User: Which surface of the target does this nanobody cover? The target is a STAS domain-containing protein from Vibrionaceae, possibly just one domain of it.

Target sequence: MGFSLGEQLDITQVMDLKDRLQAELEQSDSLLIDGSEVSRVDAPGLQLLLTARNLCNNQSIGWKWEGASGELVGAAKTLGLIEPLGLVDFAE

Starting nanobody: QLQLVESGGGLVQAGGSLRLSCTASGSSYYLGWFRQGPGKEREFVAVIDVSSGTTIYVDSVKGRFTISRDNAKNTLYLQMNSLKSEDTAVYYCAAIALRDLANDPWGKGTRVTVSS

Folding the sequences together gives this model.
Amino acid sequence: MGFSLGEQLDITQVMDLKDRLQAELEQSDSLLIDGSEVSRVDAPGLQLLLTARNLCNNQSIGWKWEGASGELVGAAKTLGLIEPLGLVDFAE
Amino acid sequence: QLQLVESGGGLVQAGGSLRLSCTASGSSYYLGWFRQGPGKEREFVAVIDVSSGTTIYVDSVKGRFTISRDNAKNTLYLQMNSLKSEDTAVYYCAAIALRDLANDPWGKGTRVTVSS
Repeated sequence: MGFSLGEQLDITQVMDLKDRLQAELEQSDSLLIDGSEVSRVDAPGLQLLLTARNLCNNQSIGWKWEGASGELVGAAKTLGLIEPLGLVDFAE
Repeated sequence: QLQLVESGGGLVQAGGSLRLSCTASGSSYYLGWFRQGPGKEREFVAVIDVSSGTTIYVDSVKGRFTISRDNAKNTLYLQMNSLKSEDTAVYYCAAIALRDLANDPWGKGTRVTVSS
């Protein structure tokens, strides 16, 4: 079971997502991310993921994707964030 | 020391207006309003991007609510017009930072009751 991003990776959900990420990272040496259900995404949502990725790198916490929806991958590609977010294996 | 203090809530009849305010300072990229109705989950209402001035609203309040900020007073506003009974909720001001995962501060809330 991964950490689900839900359907809305956007400004309306980032405060709740921050709390959930913070709680998950306090209890884990790795984060396994399920982005397969993401249908709405915006720049704030992606910025939060970058922030979490940077934290994981700084604290040597694993960062892995279990899945990523086409909407998530497409938005990341448009904003040049495929490599920074570790989504290379999902990009075509 | 960042403090978020909401004010302006109260009892108002359907169709009426209310203006909420929140003293919010700091370098947050987004300032926003959320609300929690009786027995419901907290929901997004509106946000303003501090740097660009861009605003985003939940569909149910578009055309009725206006979010704005007075930078000189470090005050965030929510002008609520054409109020409906479903707008009854505790309204929370929030400062949303995306540069770290530290908890964002919430205000304690201000209650809005729309009667009729």

Model: It covers a mostly helical patch. The target offers nonpolar side chains at Val14, Met15, Pro44, Ala52 and Leu55, interspersed with polar ones such as Lys18, Asp19, Gln22 and Thr51, while a loop adds Ile11 and Thr12. Numbering is sequential along each chain, with no antibody scheme. All structures and outcomes here are computed predictions, not measurements.

Each candidate mutates the binder and is compared with the template, the best design so far.

User: The first candidate carries Y30E, L98I and L101D. Binder Tyr30 rests on target Ile11 and Pro44, Leu98 on target Val14, Pro44 and Gln47, and Leu101 on target Thr51, Ala52 and Leu55. How does it fare?

Model: It scores far below the template. Its placement on the target is uncertain, so no new contacts can be described. Putting two carboxylates against largely nonpolar surface is a likely cost, since charges give up water reluctantly.

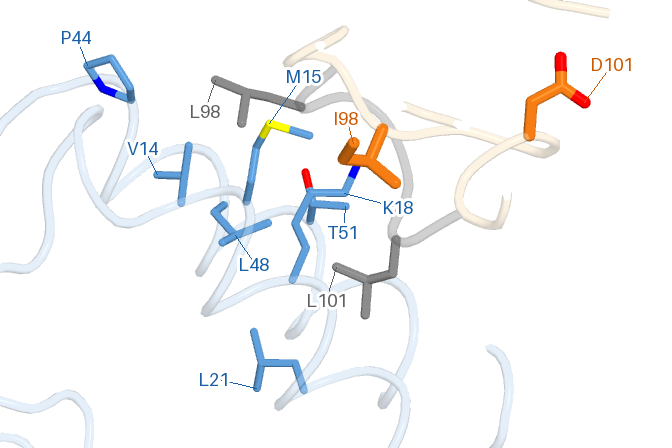
L98I and L101D are overlaid on the template's pose near target Val14, Pro44 and Thr51, with old side chains gray, new ones orange and target residues blue. In every panel, a dashed line is a polar contact in that particular model; the discussion ignores those that don't recur across predictions.

User: What about I96Y, L98Q and D104S? Binder Ile96 lies against target Ile11 and Met15, and binder Asp104 touches that methionine and forms a salt bridge with target Lys18.

Model: This also lands far below, with no dependable model of the complex. Serine cannot keep the salt bridge, glutamine makes a nonpolar contact polar, and tyrosine may be too large. Any of these could be responsible.

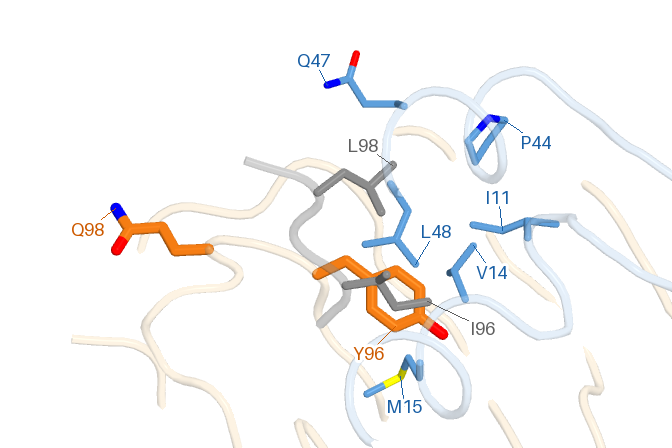
I96Y and L98Q appear on the template's pose beside target Ile11, Met15 and Pro44.

User: And Y30A, L98G and R99G? The first two sites share target Pro44, while binder Arg99 only grazes target Thr51.

Model: The candidate scores far below the template and cannot be placed reliably. It probably loses packing surface, and adjacent glycines may loosen CDR3, the binder loop that supplies most of the contacts.

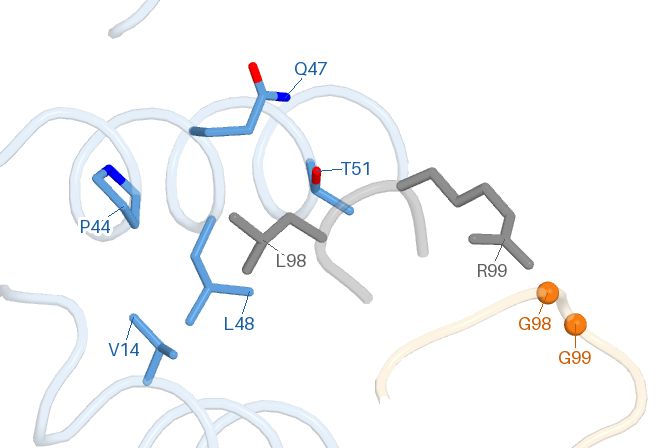
L98G and R99G are superimposed on the template's pose near target Pro44, Gln47 and Thr51.

User: How do I56S, I96M and L101M do? Binder Ile56 brushes target Ile11, and the other two sites cover target Met15 and Leu55, respectively.

Model: They score far below, leaving the binding geometry unresolved. Methionine is nonpolar but more flexible than the branched residues it replaces, so shape may matter here, although the serine could contribute too.

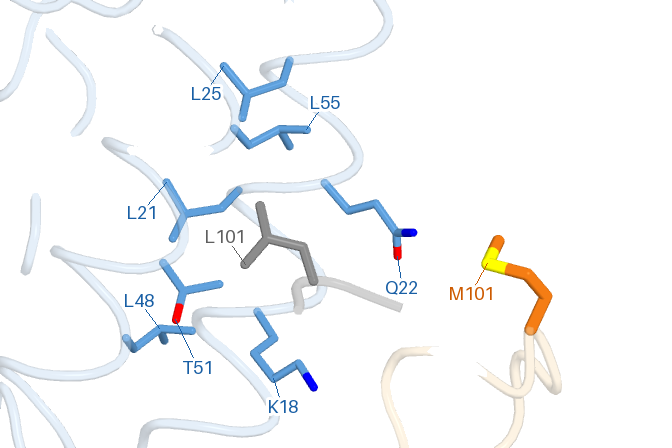
L101M is set on the template's pose among target Leu21, Leu48 and Leu55.

User: Take A97V with L101Y. The binder's Ala97 and Leu101 make backbone hydrogen bonds to target Lys18 and Gln22, respectively.

Model: The pair falls far below the template, without trustworthy contacts. A tyrosine ring may not fit where leucine sits, but this candidate cannot separate the two mutations.

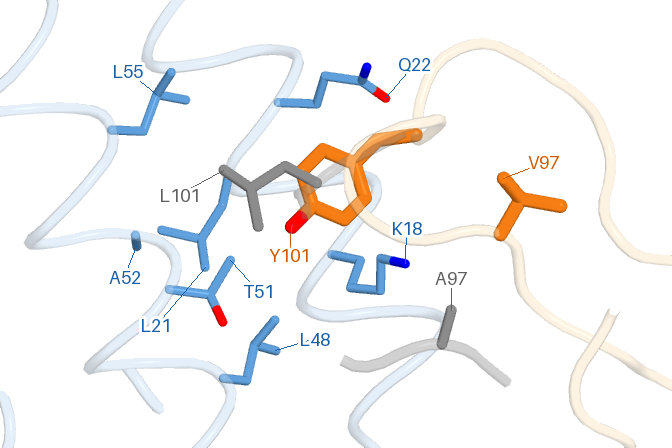
L101Y and A97V are laid onto the template's pose near target Lys18, Gln22 and Leu55.

User: What happens with Y30F, A95F and D104Q? Binder Ala95 has a faint contact with target Met15, and the other sites meet target Pro44 and Lys18.

Model: The result is far below the template, and the pose is uncertain. Phenylalanine may crowd the alanine's small space, while glutamine removes the charge that pairs with the target lysine.

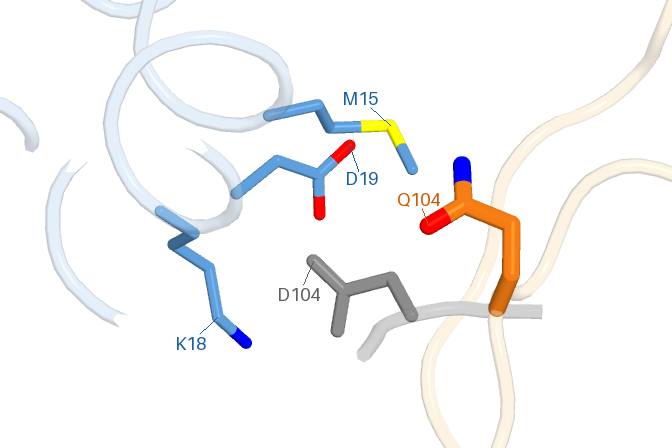
D104Q is shown on the template's pose with target Met15, Lys18 and Asp19.

User: Consider I96L and L98K, where the original side chains lie against target Met15 and Val14, respectively.

Model: Together they score far below, with no reliable placement. Lysine's charge beside nonpolar surface is the likelier problem, though even moving a branch, as isoleucine to leucine does, can disturb packing.

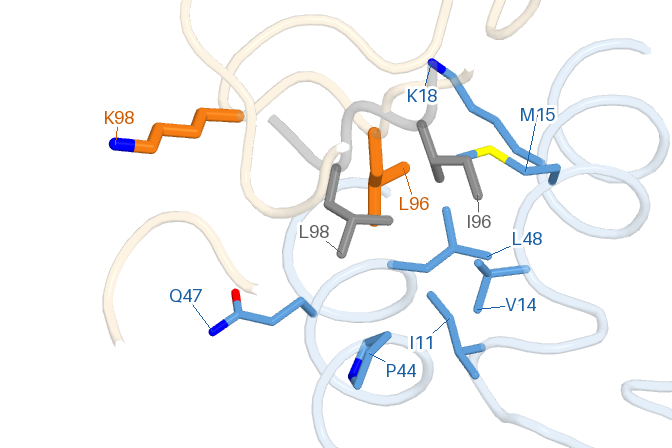
I96L and L98K are shown with target Ile11, Val14, Met15 and Pro44.

User: What of V47G, L98Y and D104M? Binder Val47 sits against target Ile11, and the others contact target Pro44 and Lys18.

Model: This comes in far below the template. The contacts cannot be trusted, but plausibly glycine leaves a gap, tyrosine crowds its neighbors and methionine forfeits an ionic attraction.

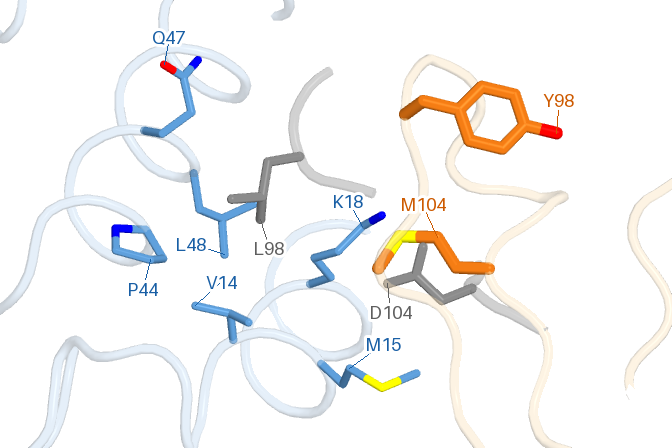
L98Y and D104M are overlaid on the template's pose near target Met15, Lys18 and Pro44.

User: Suppose the mutations are I56Y, R99L and N103K. The old residues only skim the target, with binder Asn103 near target Asp19 and Gln22.

Model: The candidate scores far below and has no convincing pose. Such light contacts do not explain so large a drop.

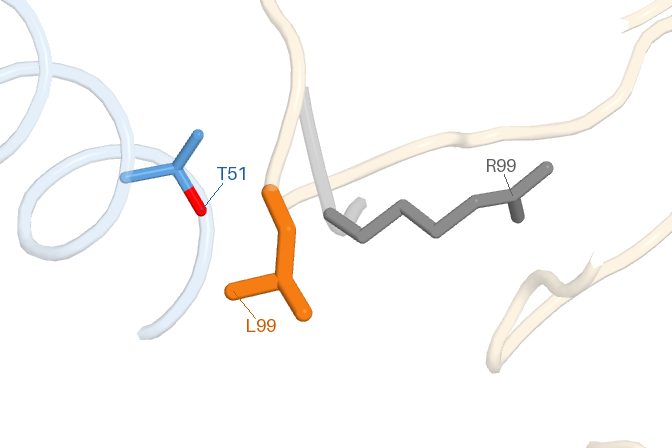
R99L is shown beside target Thr51.

User: And V47M, A95F and R99L? The valine rests on target Ile11, while the other two just reach target Met15 and Thr51.

Model: Again the score is far below the template's, and the arrangement is unclear. Extra bulk at binder positions 47 and 95 might keep the surfaces from closing together.

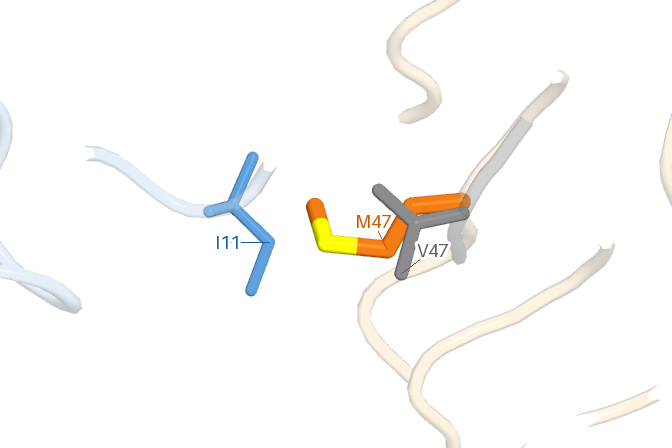
V47M is placed on the template's pose next to target Ile11.

User: How about I56Y, A102D and N103Y? Binder Ala102 hydrogen-bonds to target Lys18 through its backbone, and the other two make marginal contacts.

Model: It scores below the template, by less than the preceding candidates, and its pose remains doubtful. Aspartate might seem a natural partner for the lysine, but target Asp19 is also nearby and could repel it.

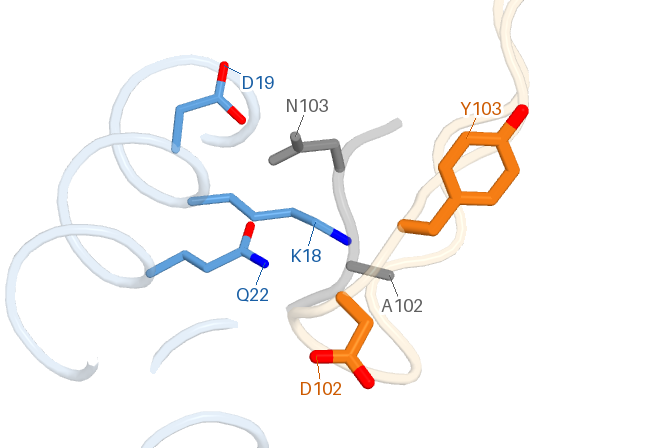
A102D and N103Y are shown with target Lys18, Asp19 and Gln22.

User: What do V47K, D100L and D104E give? The valine touches target Ile11, and both binder aspartates engage target Lys18, Asp100 by its backbone.

Model: A score far below the template, with no credible interface. A lysine against target Ile11 is a plausible cause, though the leucine and the longer glutamate could also disturb the loop.

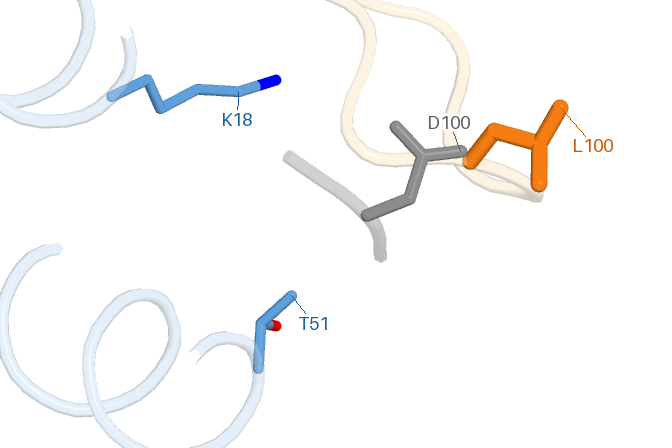
D100L is superimposed on the template's pose near target Lys18 and Thr51.

User: Then A97E, L98K and D104Y? The first and third sites bond to target Lys18, and the leucine covers target Val14 and Pro44.

Model: These put the candidate far below, its position undetermined. Both candidates containing L98K do poorly, which fits a dislike of charge there, but neither isolates it.

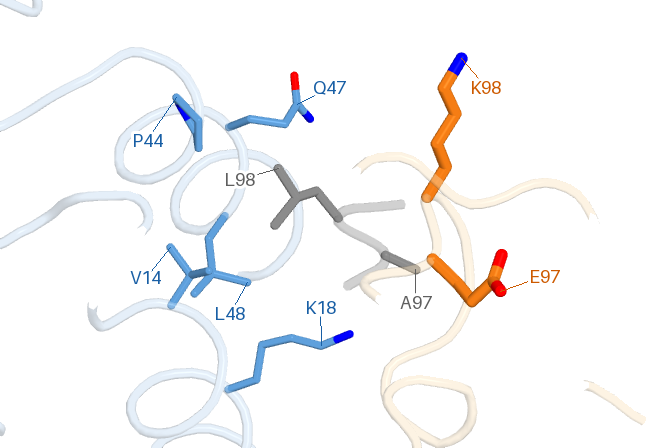
L98K and A97E are laid onto the template's pose near target Val14, Lys18 and Pro44.

User: Where do R99L, L101Y and N103H fall? Of these sites, only binder Leu101 is in close contact, against target Thr51, Ala52 and Leu55.

Model: Far below the template, with the docking uncertain. L101Y again accompanies a large drop, suggesting without proving that the ring is too bulky.

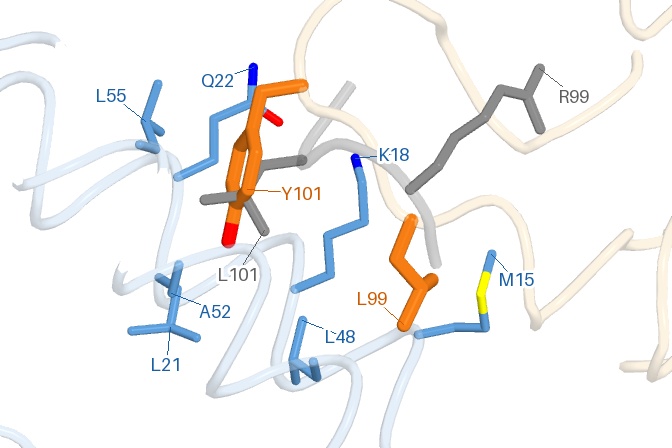
L101Y and R99L are shown with target Leu21, Ala52 and Leu55.

User: What about just Y30I and R99L? The tyrosine lies across target Ile11 and Pro44, and the arginine grazes target Thr51.

Model: This pair scores below the template and lacks a dependable pose. Aromatic rings often stack well on proline, which isoleucine may not match. Every candidate with R99L has also lost, so the blame stays open.

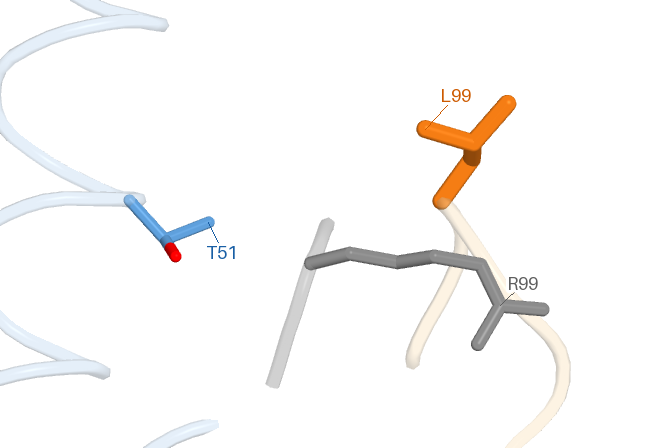
R99L is overlaid on the template's pose by target Thr51.

User: And I56Y with N103F? The isoleucine brushes target Ile11, and the asparagine target Asp19 and Gln22.

Model: It comes out below the template, with no clear placement. Phenylalanine cannot hydrogen-bond to those polar neighbors, which may count against it, as may the tyrosine's bulk.

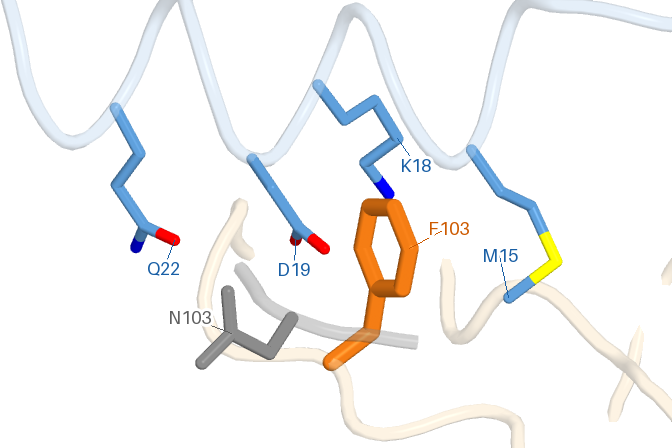
N103F is set on the template's pose near target Lys18, Asp19 and Gln22.

User: How do Y29D, D100T and L101I fare? Binder Tyr29 has no consistent target contact, Asp100 bonds to target Lys18, and Leu101 rests on target Thr51, Ala52 and Leu55.

Model: This candidate scores above the template and replaces it, so all three mutations carry forward. Binder Asp29 still makes no steady contact, and Thr100 keeps the backbone bond to target Lys18. Binder Ile101 now nestles against target Leu21, Gln22, Ala52 and Leu55. Its backbone bond to target Gln22 is gone, but binder Asn103 gains one.

Isoleucine probably suits this site because it stays branched and nonpolar, though no single mutation can take the credit.

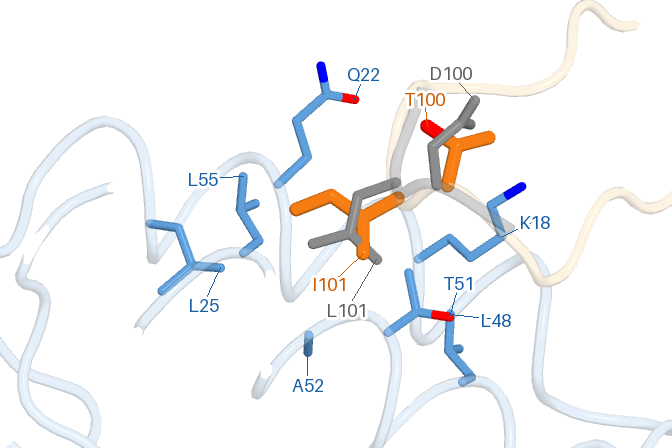
L101I and D100T are shown with target Lys18, Gln22, Ala52 and Leu55.

User: On that template, what about I101L and N103S? Both old residues meet target Gln22, the isoleucine by packing and the asparagine by backbone and side-chain hydrogen bonds.

Model: The pair scores above, and the candidate becomes the template. Binder Leu101 keeps target Leu21, Ala52 and Leu55 but loses Gln22, while binder Ser103 hydrogen-bonds to target Asp19 instead. A hydroxyl is a good donor to a carboxylate, which may explain the gain. Since the return to leucine accompanies an improvement, either isomer seems acceptable at binder position 101.

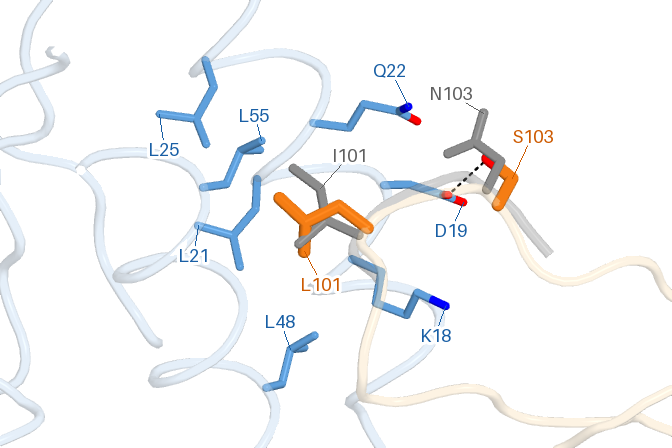
I101L and N103S are shown with target Asp19, Leu21, Gln22 and Leu55.

User: And A97V, L101I and S103Q from there? The alanine's backbone bonds to target Lys18, the leucine touches target Leu21, Ala52 and Leu55, and the serine bonds to target Asp19.

Model: Its score is above the template's, and these mutations are kept. Binder Val97 retains the bond to target Lys18, and Ile101 regains contact with target Gln22. Binder Gln103 still bonds to target Asp19, adds a hydrogen bond to the backbone of target Met15, and lies along that methionine and target Lys18.

Elsewhere, binder Ile96 picks up target Ile11 again, binder Ala94 and Asp104 lose their packing with target Met15, and binder Leu98 loses target Val14. Glutamine's longer reach is a plausible source of the gain, though it is not isolated. A97V is tolerated here, which points toward L101Y in their earlier pairing, albeit on a different template.

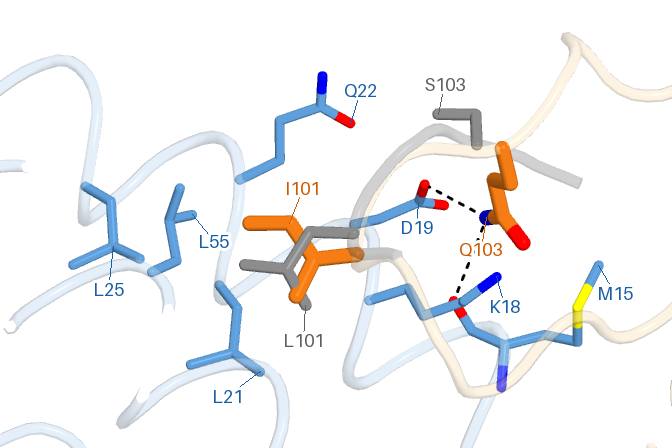
L101I and S103Q are shown with target Met15, Lys18, Asp19 and Gln22.

User: Which design is best overall?

Model: That last candidate, which differs from the start by Y29D, A97V, D100T, L101I and N103Q. It scores far above the starting nanobody, and its interface is predicted with confidence.

Final sequence: QLQLVESGGGLVQAGGSLRLSCTASGSSDYLGWFRQGPGKEREFVAVIDVSSGTTIYVDSVKGRFTISRDNAKNTLYLQMNSLKSEDTAVYYCAAIVLRTIAQDPWGKGTRVTVSS

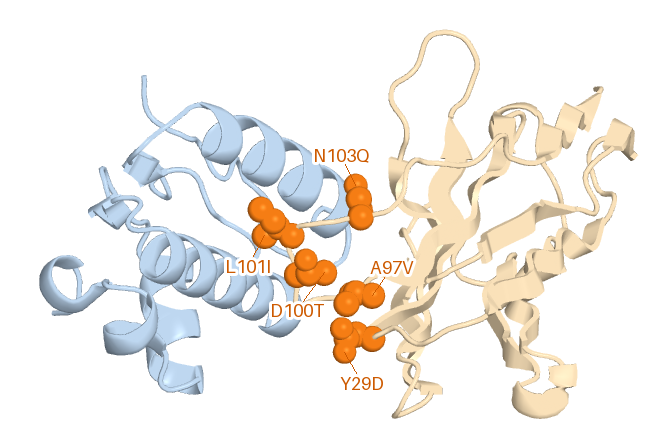
The whole final complex is shown with the target pale blue, the binder pale orange and the side chains that differ from the start as orange spheres.

User: So what does this target want from a binder?

Model: The predictions favor well-fitted nonpolar cover. Binder Tyr30, Val47 and Ile96 surround target Ile11, and binder Phe34, Ile96 and Trp106 surround target Met15. Binder Phe44 meets target Thr12, and binder Leu98 lies on target Pro44 and Gln47. At binder position 101, they favor isoleucine or leucine against target Leu21, Ala52 and Leu55.

They also favor a loop shape that offers the backbone of binder positions 97, 100 and 102 to target Lys18, and that of position 98 to target Thr51. A neutral hydrogen-bond donor at binder position 103, glutamine in the best design, reaches target Asp19.

They disfavor candidates that put charge on the nonpolar contacts, strip those side chains away, replace binder Leu98, or add aromatic rings at binder positions 95, 101 or 103. Because the mutations always come in groups, these are inferences about predicted binding, and whether any of the designs really binds is unknown.